# Editing a minibinder against a GCN5-related N-acetyltransferase

The target is a GCN5-related N-acetyltransferase from Hyalangium.

Target sequence: MAPRTARFSLRKFTSGDVGLYHQLTGNVRVMQFVTGRPFTWEETAEKFERILARSAQHEHEGVYAIHDSGTDEFVGAAALLREPTGRVELGYRILDTHWGRGIATEVAAELLRFGLHVLHAPAVVAYVDAENTASIRVLEKIGMRRVATTSEGGCTEHEYLLG

Starting binder sequence: MSEEEFLERVREAFDRIIRSDASLDEKYRRFRLLYRAYEKIAFQIRDPVFRRRLLRILEEKDREVMPILGVSEVR

Predicted structure:
């Protein structure tokens, strides 16, 4: 059974969904804390191919499109990705037109539950840029704890964990 | 620094993390963050040929890291 919340459905991206993915990657506000600029369509298509390949390797691990269950509107993407060490990473990106609705918290809480209890991960992890205070608040709100801070290549990230 | 020298230094930076004596978790944390740091740099490069060369090194290192670091035994 795929992850789901009260207000949002999560289903894996399929090959026809590159335009939905581009709504995120082509959005300057969404991408400024990721790569520092929006992707071109060609860059989106290239990254999307890798997302599809990764998602095809497992029934429940991969990258999901998030839709509002009531309006069927695309609101963002979510991820459950197995690490080489055996832990499962959760991730999310919400369209800026849907910020302020508690979507990230609702979705991240379900990803955490699903990773621990359905995927049986020994731990679920999340990574956040040390300056991304909004995402830090989400991770703390769902009960994850900070366990490491790493600096490399001029970037600083916090690692959050539950499990 | 030439493009070739820069790209070689990028490869070396990843290799140093992998060869270090840090724990698997610590190597993976550093690897992930270095990958993201160079990805950000790649998207600031205006020359599309040079940008693609850097991105391909990142893809190469990402594929390499799974067999090296993914040693967890399935039981």
């Amino acid at each position: 059974m795929a992850p789901r919340t009260a207000r949002f459905s999560l289903r894996k991206f399929t090959s026809g969904d590159v335009g939905l993915y581009h709504q995120l990657t082509g959005n300057v506000r969404v991408m400024q804390f990721v790569t520092g600029r929006p992707f071109t369509w060609e860059e989106t298509a290239e990254k999307f191919e890798r997302i599809l390949a990764r998602s095809a390797q497992h029934e429940h691990e991969g990258v999901y499109a998030i839709h509002d269950s009531g309006t069927d509107e695309f609101v963002g993407a979510a991820a459950l990705l197995r690490e080489p060490t055996g832990r499962v990473e959760l991730g999310y990106r919400i369209l800026d037109t849907h910020w302020g609705r508690g979507i990230a918290t609702e979705v991240a809480a379900e990803l955490l539950r699903f990773g621990l209890h359905v995927l049986h991960a020994p731990a679920v992890v999340a990574y956040v840029d040390a300056e991304n205070t909004a995402s830090i608040r989400v991770l703390e709100k769902i009960g994850m704890r900070r366990v490491a801070t790493t600096s490399e290549g001029g970037c600083t990230e916090h690692e959050y964990l539950l499990g | 620094m030439s493009e070739e020298e820069f790209l070689e230094r990028v490869r070396e930076a990843f290799d140093r993390i992998i060869r270090s004596d840090a724990s698997l978790d610590e190597k993976y944390r550093r690897f992930r963050l270095l990958y993201r740091a160079y990805e950000k740099i790649a998207f600031q490069i205006r020359d599309p040929v040079f940008r693609r060369r850097l991105l391909r090194i990142l893809e190469e290192k990402d594929r390499e890291v799974m067999p090296i670091l993914g040693v967890s035994e399935v039981r």

All structures and binding outcomes here are computed, and none has been checked by experiment.

## Design 1: arginine 75 to phenylalanine

This edit leaves predicted affinity about the same, so the starting binder remains the parent, the design on which edits are made. Arg75, at the tip of the binder's tail, has no stable partner. Phe75 settles against the target's Val63, Ala77 to Ala79 and Gly91 to Arg93, with a backbone hydrogen bond to Arg93. This largely nonpolar patch looks suited to a ring, and the contacts do not explain the lack of gain.

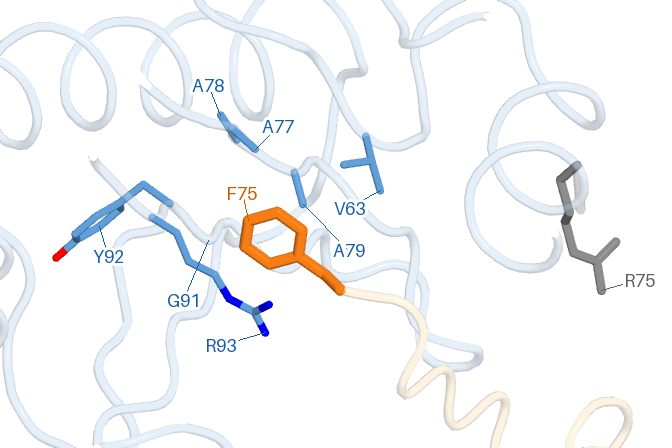
Arginine 75 to phenylalanine near target Val63, Ala78 and Tyr92, with the old binder overlaid on the new pose, the old side chain gray, the new one orange and target residues blue. These views use one predicted model apiece and draw its polar contacts as dashes; some don't hold up in repeat predictions, and the text doesn't count them.

## Design 2: arginine 32 to lysine

With lysine here, computed binding holds roughly steady, and the parent stays. In the binder's second helix, Arg32 lies against target Tyr127 and forms a salt bridge with Glu157. Lys32 keeps the tyrosine contact and pairs with target Glu89 as the pose shifts. Either positive side chain seems able to find an acidic partner.

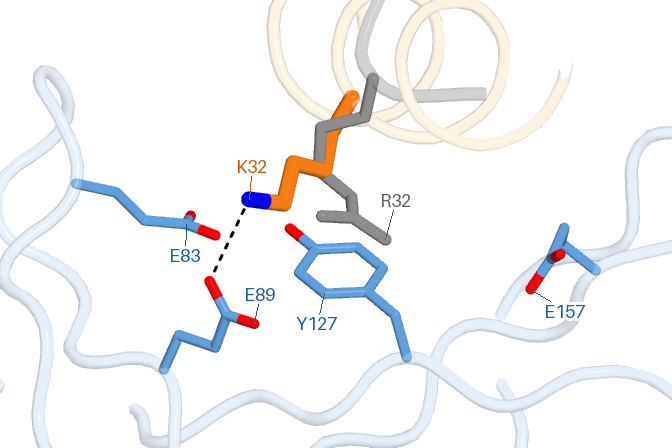
Arginine 32 to lysine, with target Glu89, Tyr127 and Glu157.

## Design 3: leucine 33 to valine, lysine 40 to arginine

Predicted affinity increases, and both edits carry forward. In the second helix, Val33 covers the same target residues as leucine: Thr150 to Glu152, Cys155 and Glu157. Arg40 retains lysine's salt bridge to target Asp129 and adds hydrogen bonds to the target backbone at Gln32 and Val34. Arginine's broad head can serve several acceptors at once, a plausible advantage, though neither edit is tested alone.

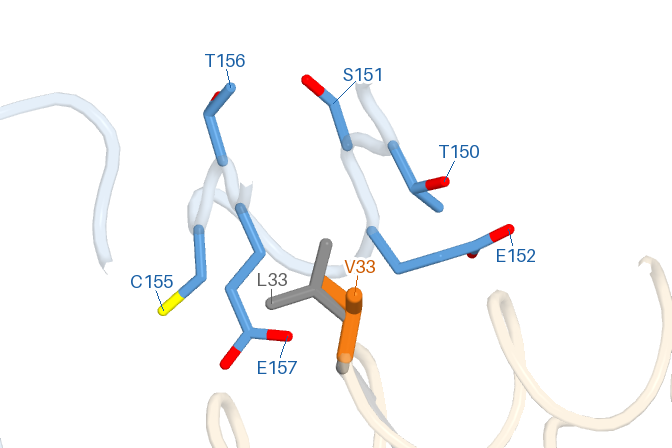
Leucine 33 to valine, with target Thr150, Cys155 and Glu157.

## Design 4: tyrosine 28 to leucine, arginine 29 to serine, glutamate 59 to glutamine

This combination is inferior by the score and is dropped. Leu28 loses tyrosine's packing against target Glu83 and Pro84, while the short Ser29 gives up a salt bridge to target Glu159. In the third helix, Gln59 trades a faint contact with target Arg50 for a hydrogen bond to Glu46, which apparently cannot offset the losses.

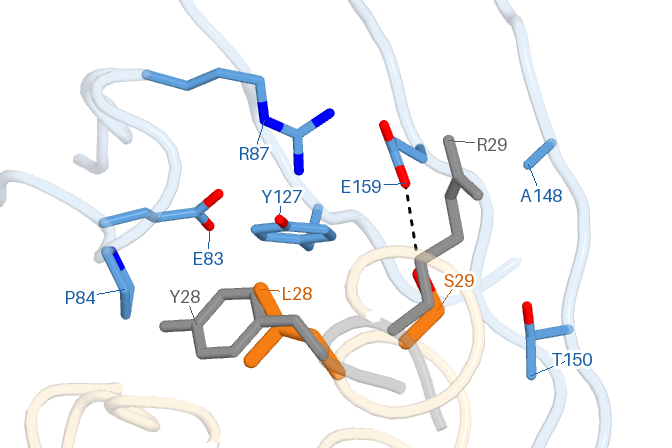
Arginine 29 to serine and tyrosine 28 to leucine, with target Glu83, Pro84 and Glu159.

## Design 5: alanine 37 to arginine, phenylalanine 43 to arginine

Computed binding goes down sharply, so neither arginine is kept. Binder Arg37 preserves alanine's contacts with target Gly153 and Cys155 and adds a hydrogen bond to the Gly153 backbone. Binder Arg43 gains a salt bridge to target Glu43 but loses the ring's packing against the target's Arg37. The new polar bonds may be a poor exchange for aromatic packing.

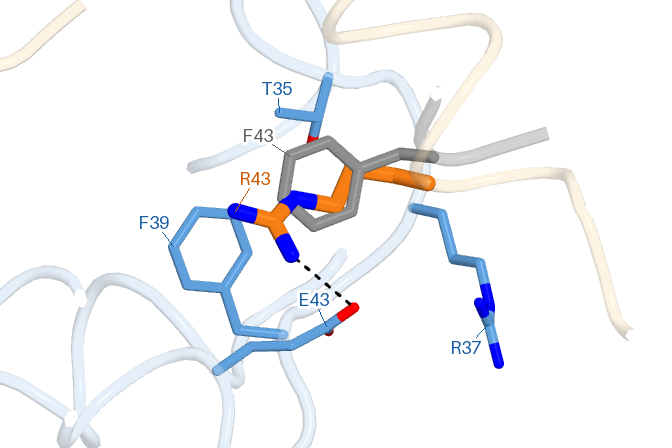
Phenylalanine 43 to arginine, with target Thr35, Arg37, Phe39 and Glu43.

## Design 6: arginine 75 to phenylalanine

On the current parent, this edit increases predicted affinity and is carried forward. Where arginine has no lasting contact, Phe75 again covers the target strands around Val63, Ala78 and Tyr92 and bonds through the backbone to Arg93. Elsewhere, binder Tyr28 and Gln44 gain hydrogen bonds to target Glu83 and the Thr35 backbone, respectively. Only Val33 and Arg40 distinguish this binder from design 1, so the ring's value appears to depend on the rest of the interface.

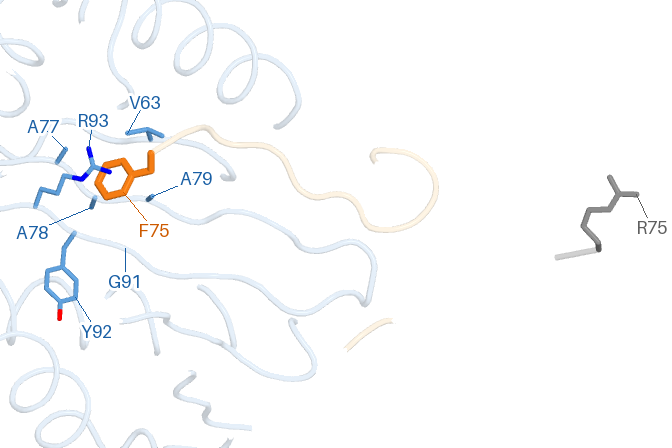
Arginine 75 to phenylalanine, with the old binder overlaid on the new pose near target Val63, Tyr92 and Arg93.

## Design 7: serine 2 to threonine, leucine 24 to asparagine, valine 74 to lysine

Computed binding goes up, making this the new parent. Binder positions 2 and 24 have no steady contact before or after. In the tail, Val74 only grazes target Lys47, whereas Lys74 makes a backbone hydrogen bond to it. Binder Arg36 also gains a salt bridge to target Asp129, although the Tyr28 and Gln44 hydrogen bonds disappear. The binder may sit better overall, but no single edit can be credited.

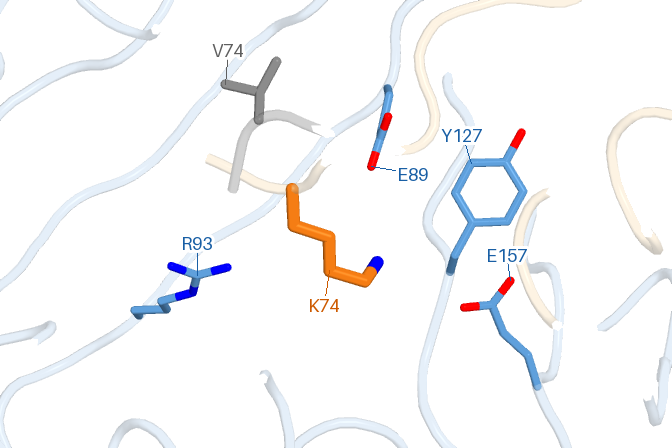
Valine 74 to lysine, with the old binder overlaid on the new pose and target Glu89, Arg93, Tyr127 and Glu157 drawn.

## Design 8: aspartate 25 to glutamate, leucine 34 to serine, phenylalanine 75 to tyrosine

The result is far inferior by the score, and the parent stands. Glu25 makes firmer contact with target Thr85, but Ser34 retains little of leucine's packing against Glu152. Tyr75 leaves the strand patch altogether, and binder Glu73 loses its salt bridge to target Lys47. A hydroxyl may be costly to bury in that patch, though the other edits could contribute.

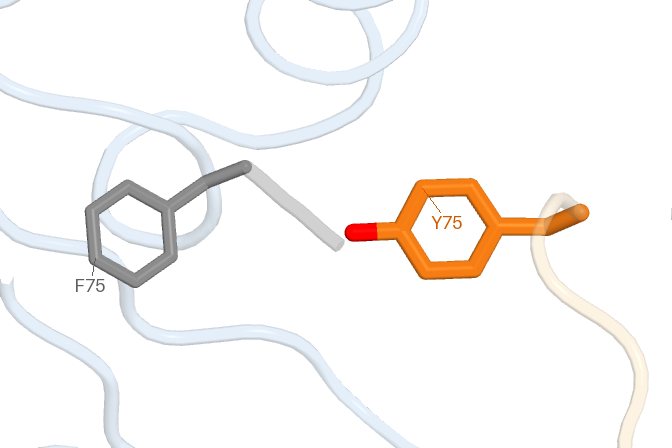
Phenylalanine 75 to tyrosine, with the old binder overlaid on the new pose and no target residue near enough to draw.

## Design 9: valine 33 to arginine, phenylalanine 43 to histidine

Predicted affinity decreases steeply, and both edits are discarded. Of valine's target partners, Arg33 keeps only Thr150, suggesting that a long, charged chain fits poorly there. His43 reproduces phenylalanine's contacts, so any cost of its smaller, more polar ring is not evident from them.

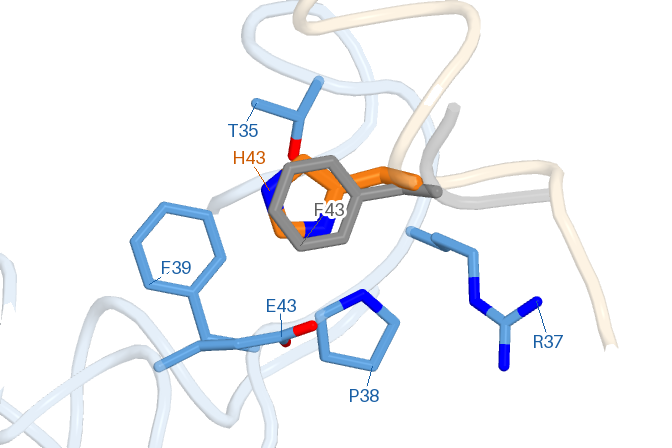
Phenylalanine 43 to histidine, with target Thr35, Arg37, Phe39 and Glu43.

## Design 10: phenylalanine 43 to serine

This edit alone sends computed binding far down and is rejected. Phe43 spans target Thr35, Arg37, Phe39 and Glu43, with a backbone hydrogen bond to Arg37. Serine reaches only Arg37 and loses that bond. The large ring probably anchors this end of the second helix.

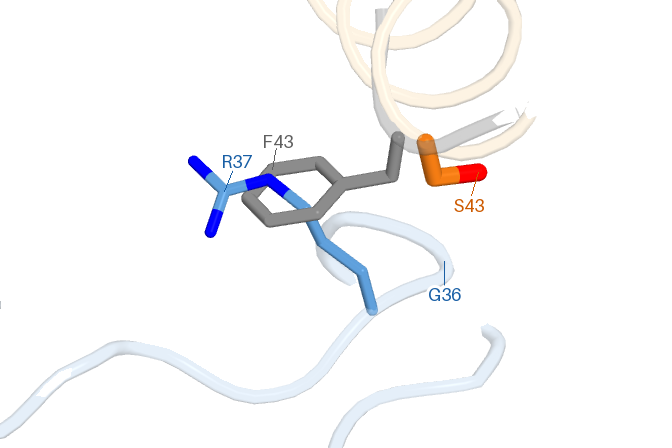
Phenylalanine 43 to serine, with the old binder overlaid on the new pose near target Gly36 and Arg37.

## Design 11: isoleucine 17 to proline, arginine 36 to glutamate, isoleucine 68 to lysine

A large decrease in predicted affinity rules out this set. Binder Arg36 bridges target Asp129 and Glu157 and bonds to the Thr156 backbone. Glu36 forfeits all this and puts a negative charge beside Glu157. Pro17 and Lys68 lose only marginal contacts, but proline may also disrupt the first helix.

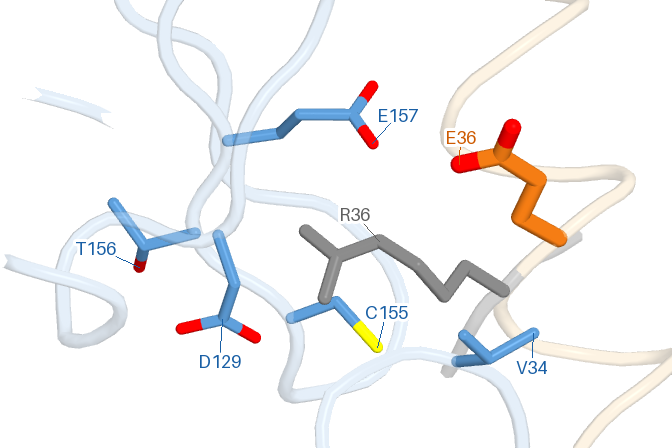
Arginine 36 to glutamate, with target Asp129, Thr156 and Glu157.

## Design 12: arginine 29 to phenylalanine, arginine 40 to glutamine, phenylalanine 43 to arginine

By the score, this design is greatly inferior and goes no further. Phe29 spreads across the target strands but cannot replace the salt bridge to Glu159. Gln40 loses the bridge to target Asp129 and the bonds to the target backbone, and Arg43 again sacrifices packing against target Arg37. Broader coverage at one position does not seem to repay those losses.

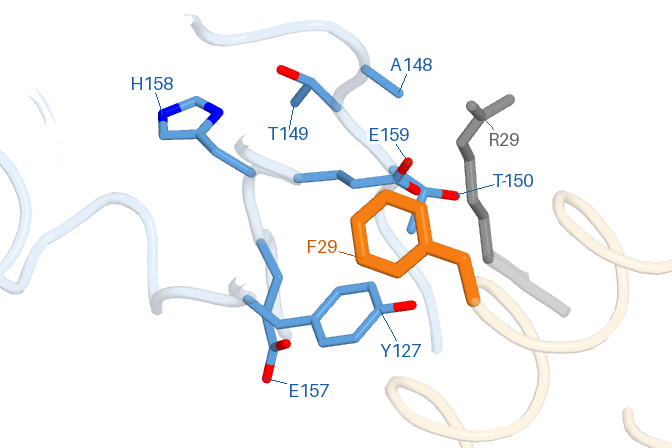
Arginine 29 to phenylalanine, with target Tyr127, Ala148, Thr150 and Glu159.

## Design 13: arginine 32 to lysine, valine 33 to leucine, glutamine 44 to lysine

Computed binding goes down a long way, and the parent is retained. Lys32 swaps target Glu157 for Glu83 while keeping Glu89, Leu33 matches valine's contacts, and Lys44 loses only glancing ones. These local changes explain little. The cost may be indirect, since binder Arg36 separates from target Asp129, and binder Glu39 from target Thr35.

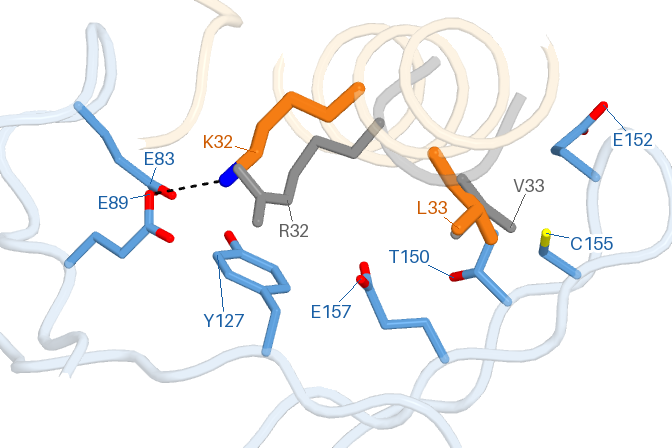
Valine 33 to leucine and arginine 32 to lysine, with target Glu83, Glu89, Thr150 and Glu157.

## Design 14: arginine 29 to lysine, arginine 32 to leucine

Predicted affinity decreases greatly, so the pair is set aside. Lys29 keeps the salt bridge to target Glu159 but no longer rests against Ala148 and Thr150. Leu32 loses target Glu89, Glu157 and Tyr127 entirely, consistent with this acidic site needing a positive side chain.

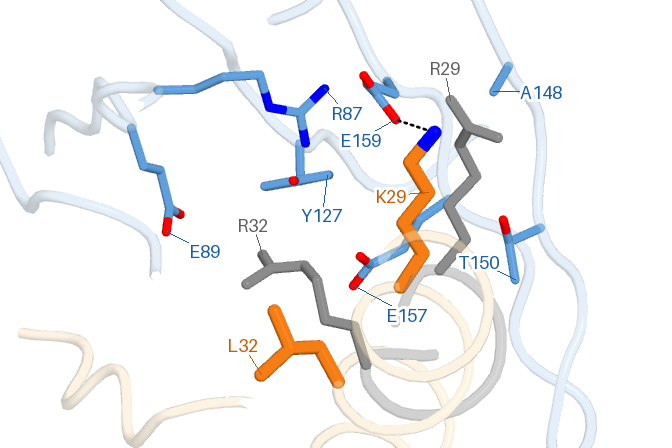
Arginine 29 to lysine and arginine 32 to leucine, with target Glu89, Tyr127, Glu157 and Glu159.

## Design 15: arginine 32 to lysine, valine 33 to serine, phenylalanine 43 to methionine

These edits are far inferior by the score and are not kept. The binder cannot be placed reliably on the target, so its new contacts are unknown. Replacing both Val33 and Phe43 may weaken packing at separate points along the second helix.

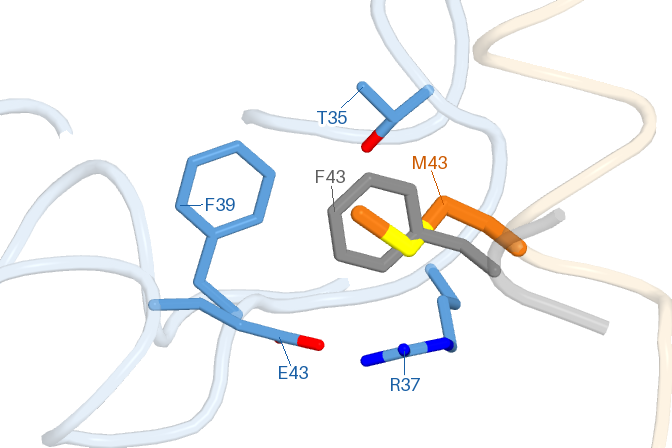
Phenylalanine 43 to methionine, with target Thr35, Arg37, Phe39 and Glu43.

## Design 16: arginine 32 to tyrosine

With tyrosine, computed binding goes down steeply, and arginine stays. Tyr32 holds none of arginine's contacts with target Glu89, Glu157 and Tyr127, and binder residues 29, 33 and 36 also lose some packing. Lysine alone is tolerated in design 2, so the missing charge is a likely cause.

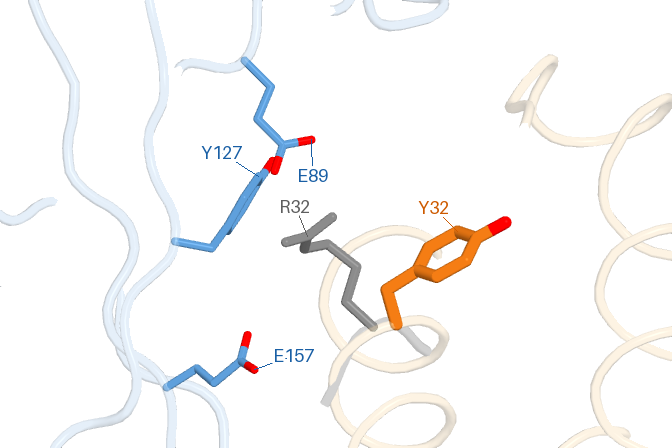
Arginine 32 to tyrosine, with target Glu89, Tyr127 and Glu157.

## Design 17: glutamate 39 to alanine

Predicted affinity decreases sharply, and the edit is dropped. Glu39 rests against target Thr35, a contact alanine lacks. That loss seems small for such an effect, but binder Arg32 also loses its salt bridge to target Glu89. Glutamate may help position the arginine-rich face of the helix.

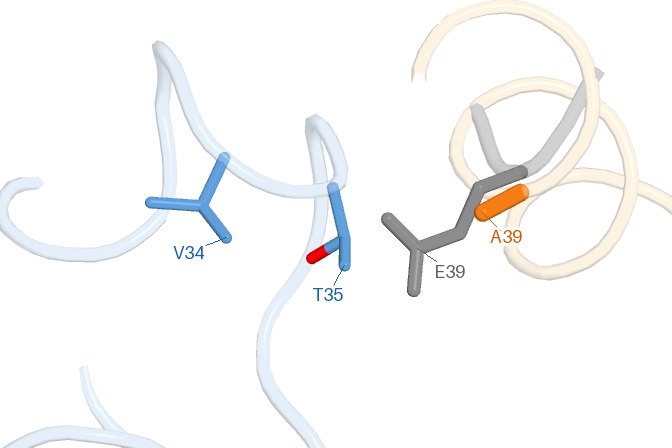
Glutamate 39 to alanine, with target Val34 and Thr35.

## Design 18: alanine 37 to serine, arginine 51 to tryptophan, lysine 74 to glutamate

The parent is far superior by the score and remains in place. Ser37 keeps alanine's contacts. In the third helix, Trp51 removes a positive charge near target Arg37 but only brushes Glu46. Glu74 loses the backbone bond to target Lys47 despite their opposite charges. A looser tail may contribute, although the contacts do not clearly account for so large a fall.

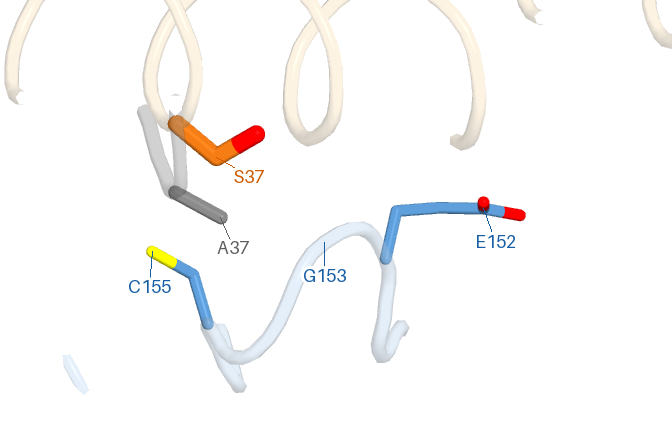
Alanine 37 to serine, with target Glu152, Gly153 and Cys155.

## Design 19: aspartate 25 to tyrosine, valine 33 to asparagine, glutamate 73 to glutamine

Computed binding goes down heavily, and the edits are discarded. The pose shifts, and Tyr25 lies against target Thr85 and Arg87, where aspartate only skims Thr85. Asn33 hydrogen-bonds to target Thr150 but abandons valine's other partners. Neutral Gln73 loses the salt bridges to target Lys47 and Arg50, so both helix and tail probably hold less well.

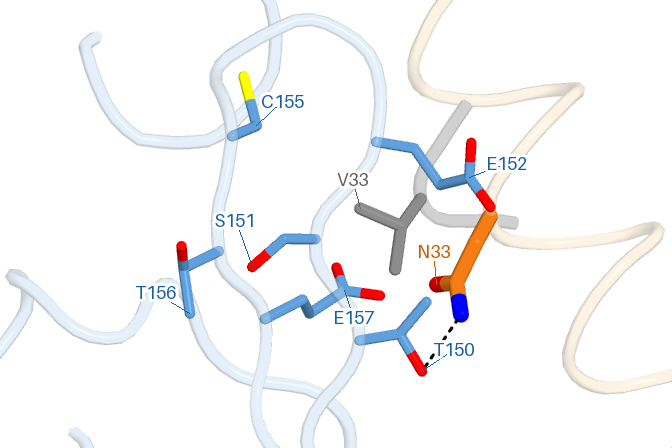
Valine 33 to asparagine, with target Thr150, Cys155 and Glu157.

## The final design

Design 7 is the best overall, with predicted affinity far above the start and a confidently modelled interface. It carries serine 2 to threonine, leucine 24 to asparagine, leucine 33 to valine, lysine 40 to arginine, valine 74 to lysine and arginine 75 to phenylalanine.

Final binder sequence: MTEEEFLERVREAFDRIIRSDASNDEKYRRFRVLYRAYERIAFQIRDPVFRRRLLRILEEKDREVMPILGVSEKF

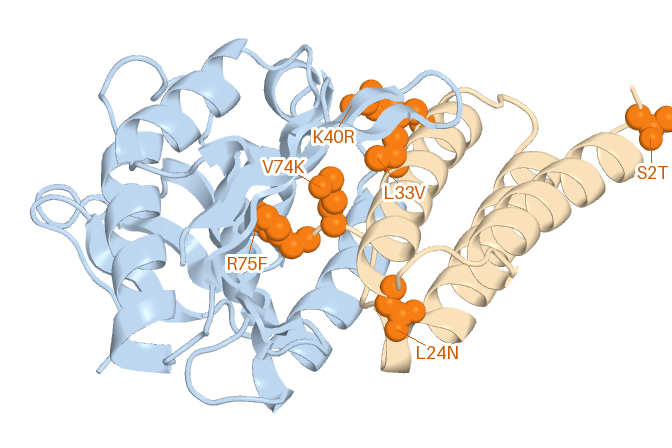
The final complex, with the target pale blue, the binder pale orange and side chains that differ from the start as orange spheres.

## What this target wants from a binder

The predictions favor a second helix that presents positive side chains to the target's acidic strands. Binder Arg29 pairs with target Glu159, Arg32 with Glu89 and Glu157, Arg36 with Asp129 and Glu157, and Arg40 with Asp129. On the same helix, they favor a compact nonpolar residue such as valine at 33, glutamate at 39 and phenylalanine at 43.

In the tail, the preferred arrangement has Glu73 beside target Lys47 and Arg50, a backbone bond from Lys74 to target Lys47, and Phe75 on the patch around target Val63 and Tyr92. That ring's computed benefit appears only with Val33 and Arg40 in place.

Single edits argue most directly against tyrosine at binder position 32, alanine at 39 and serine at 43. With less certainty, combined edits argue against a negative charge at 36, polar residues at 33, tyrosine at 75, and removing the charges at 29, 40 or 73.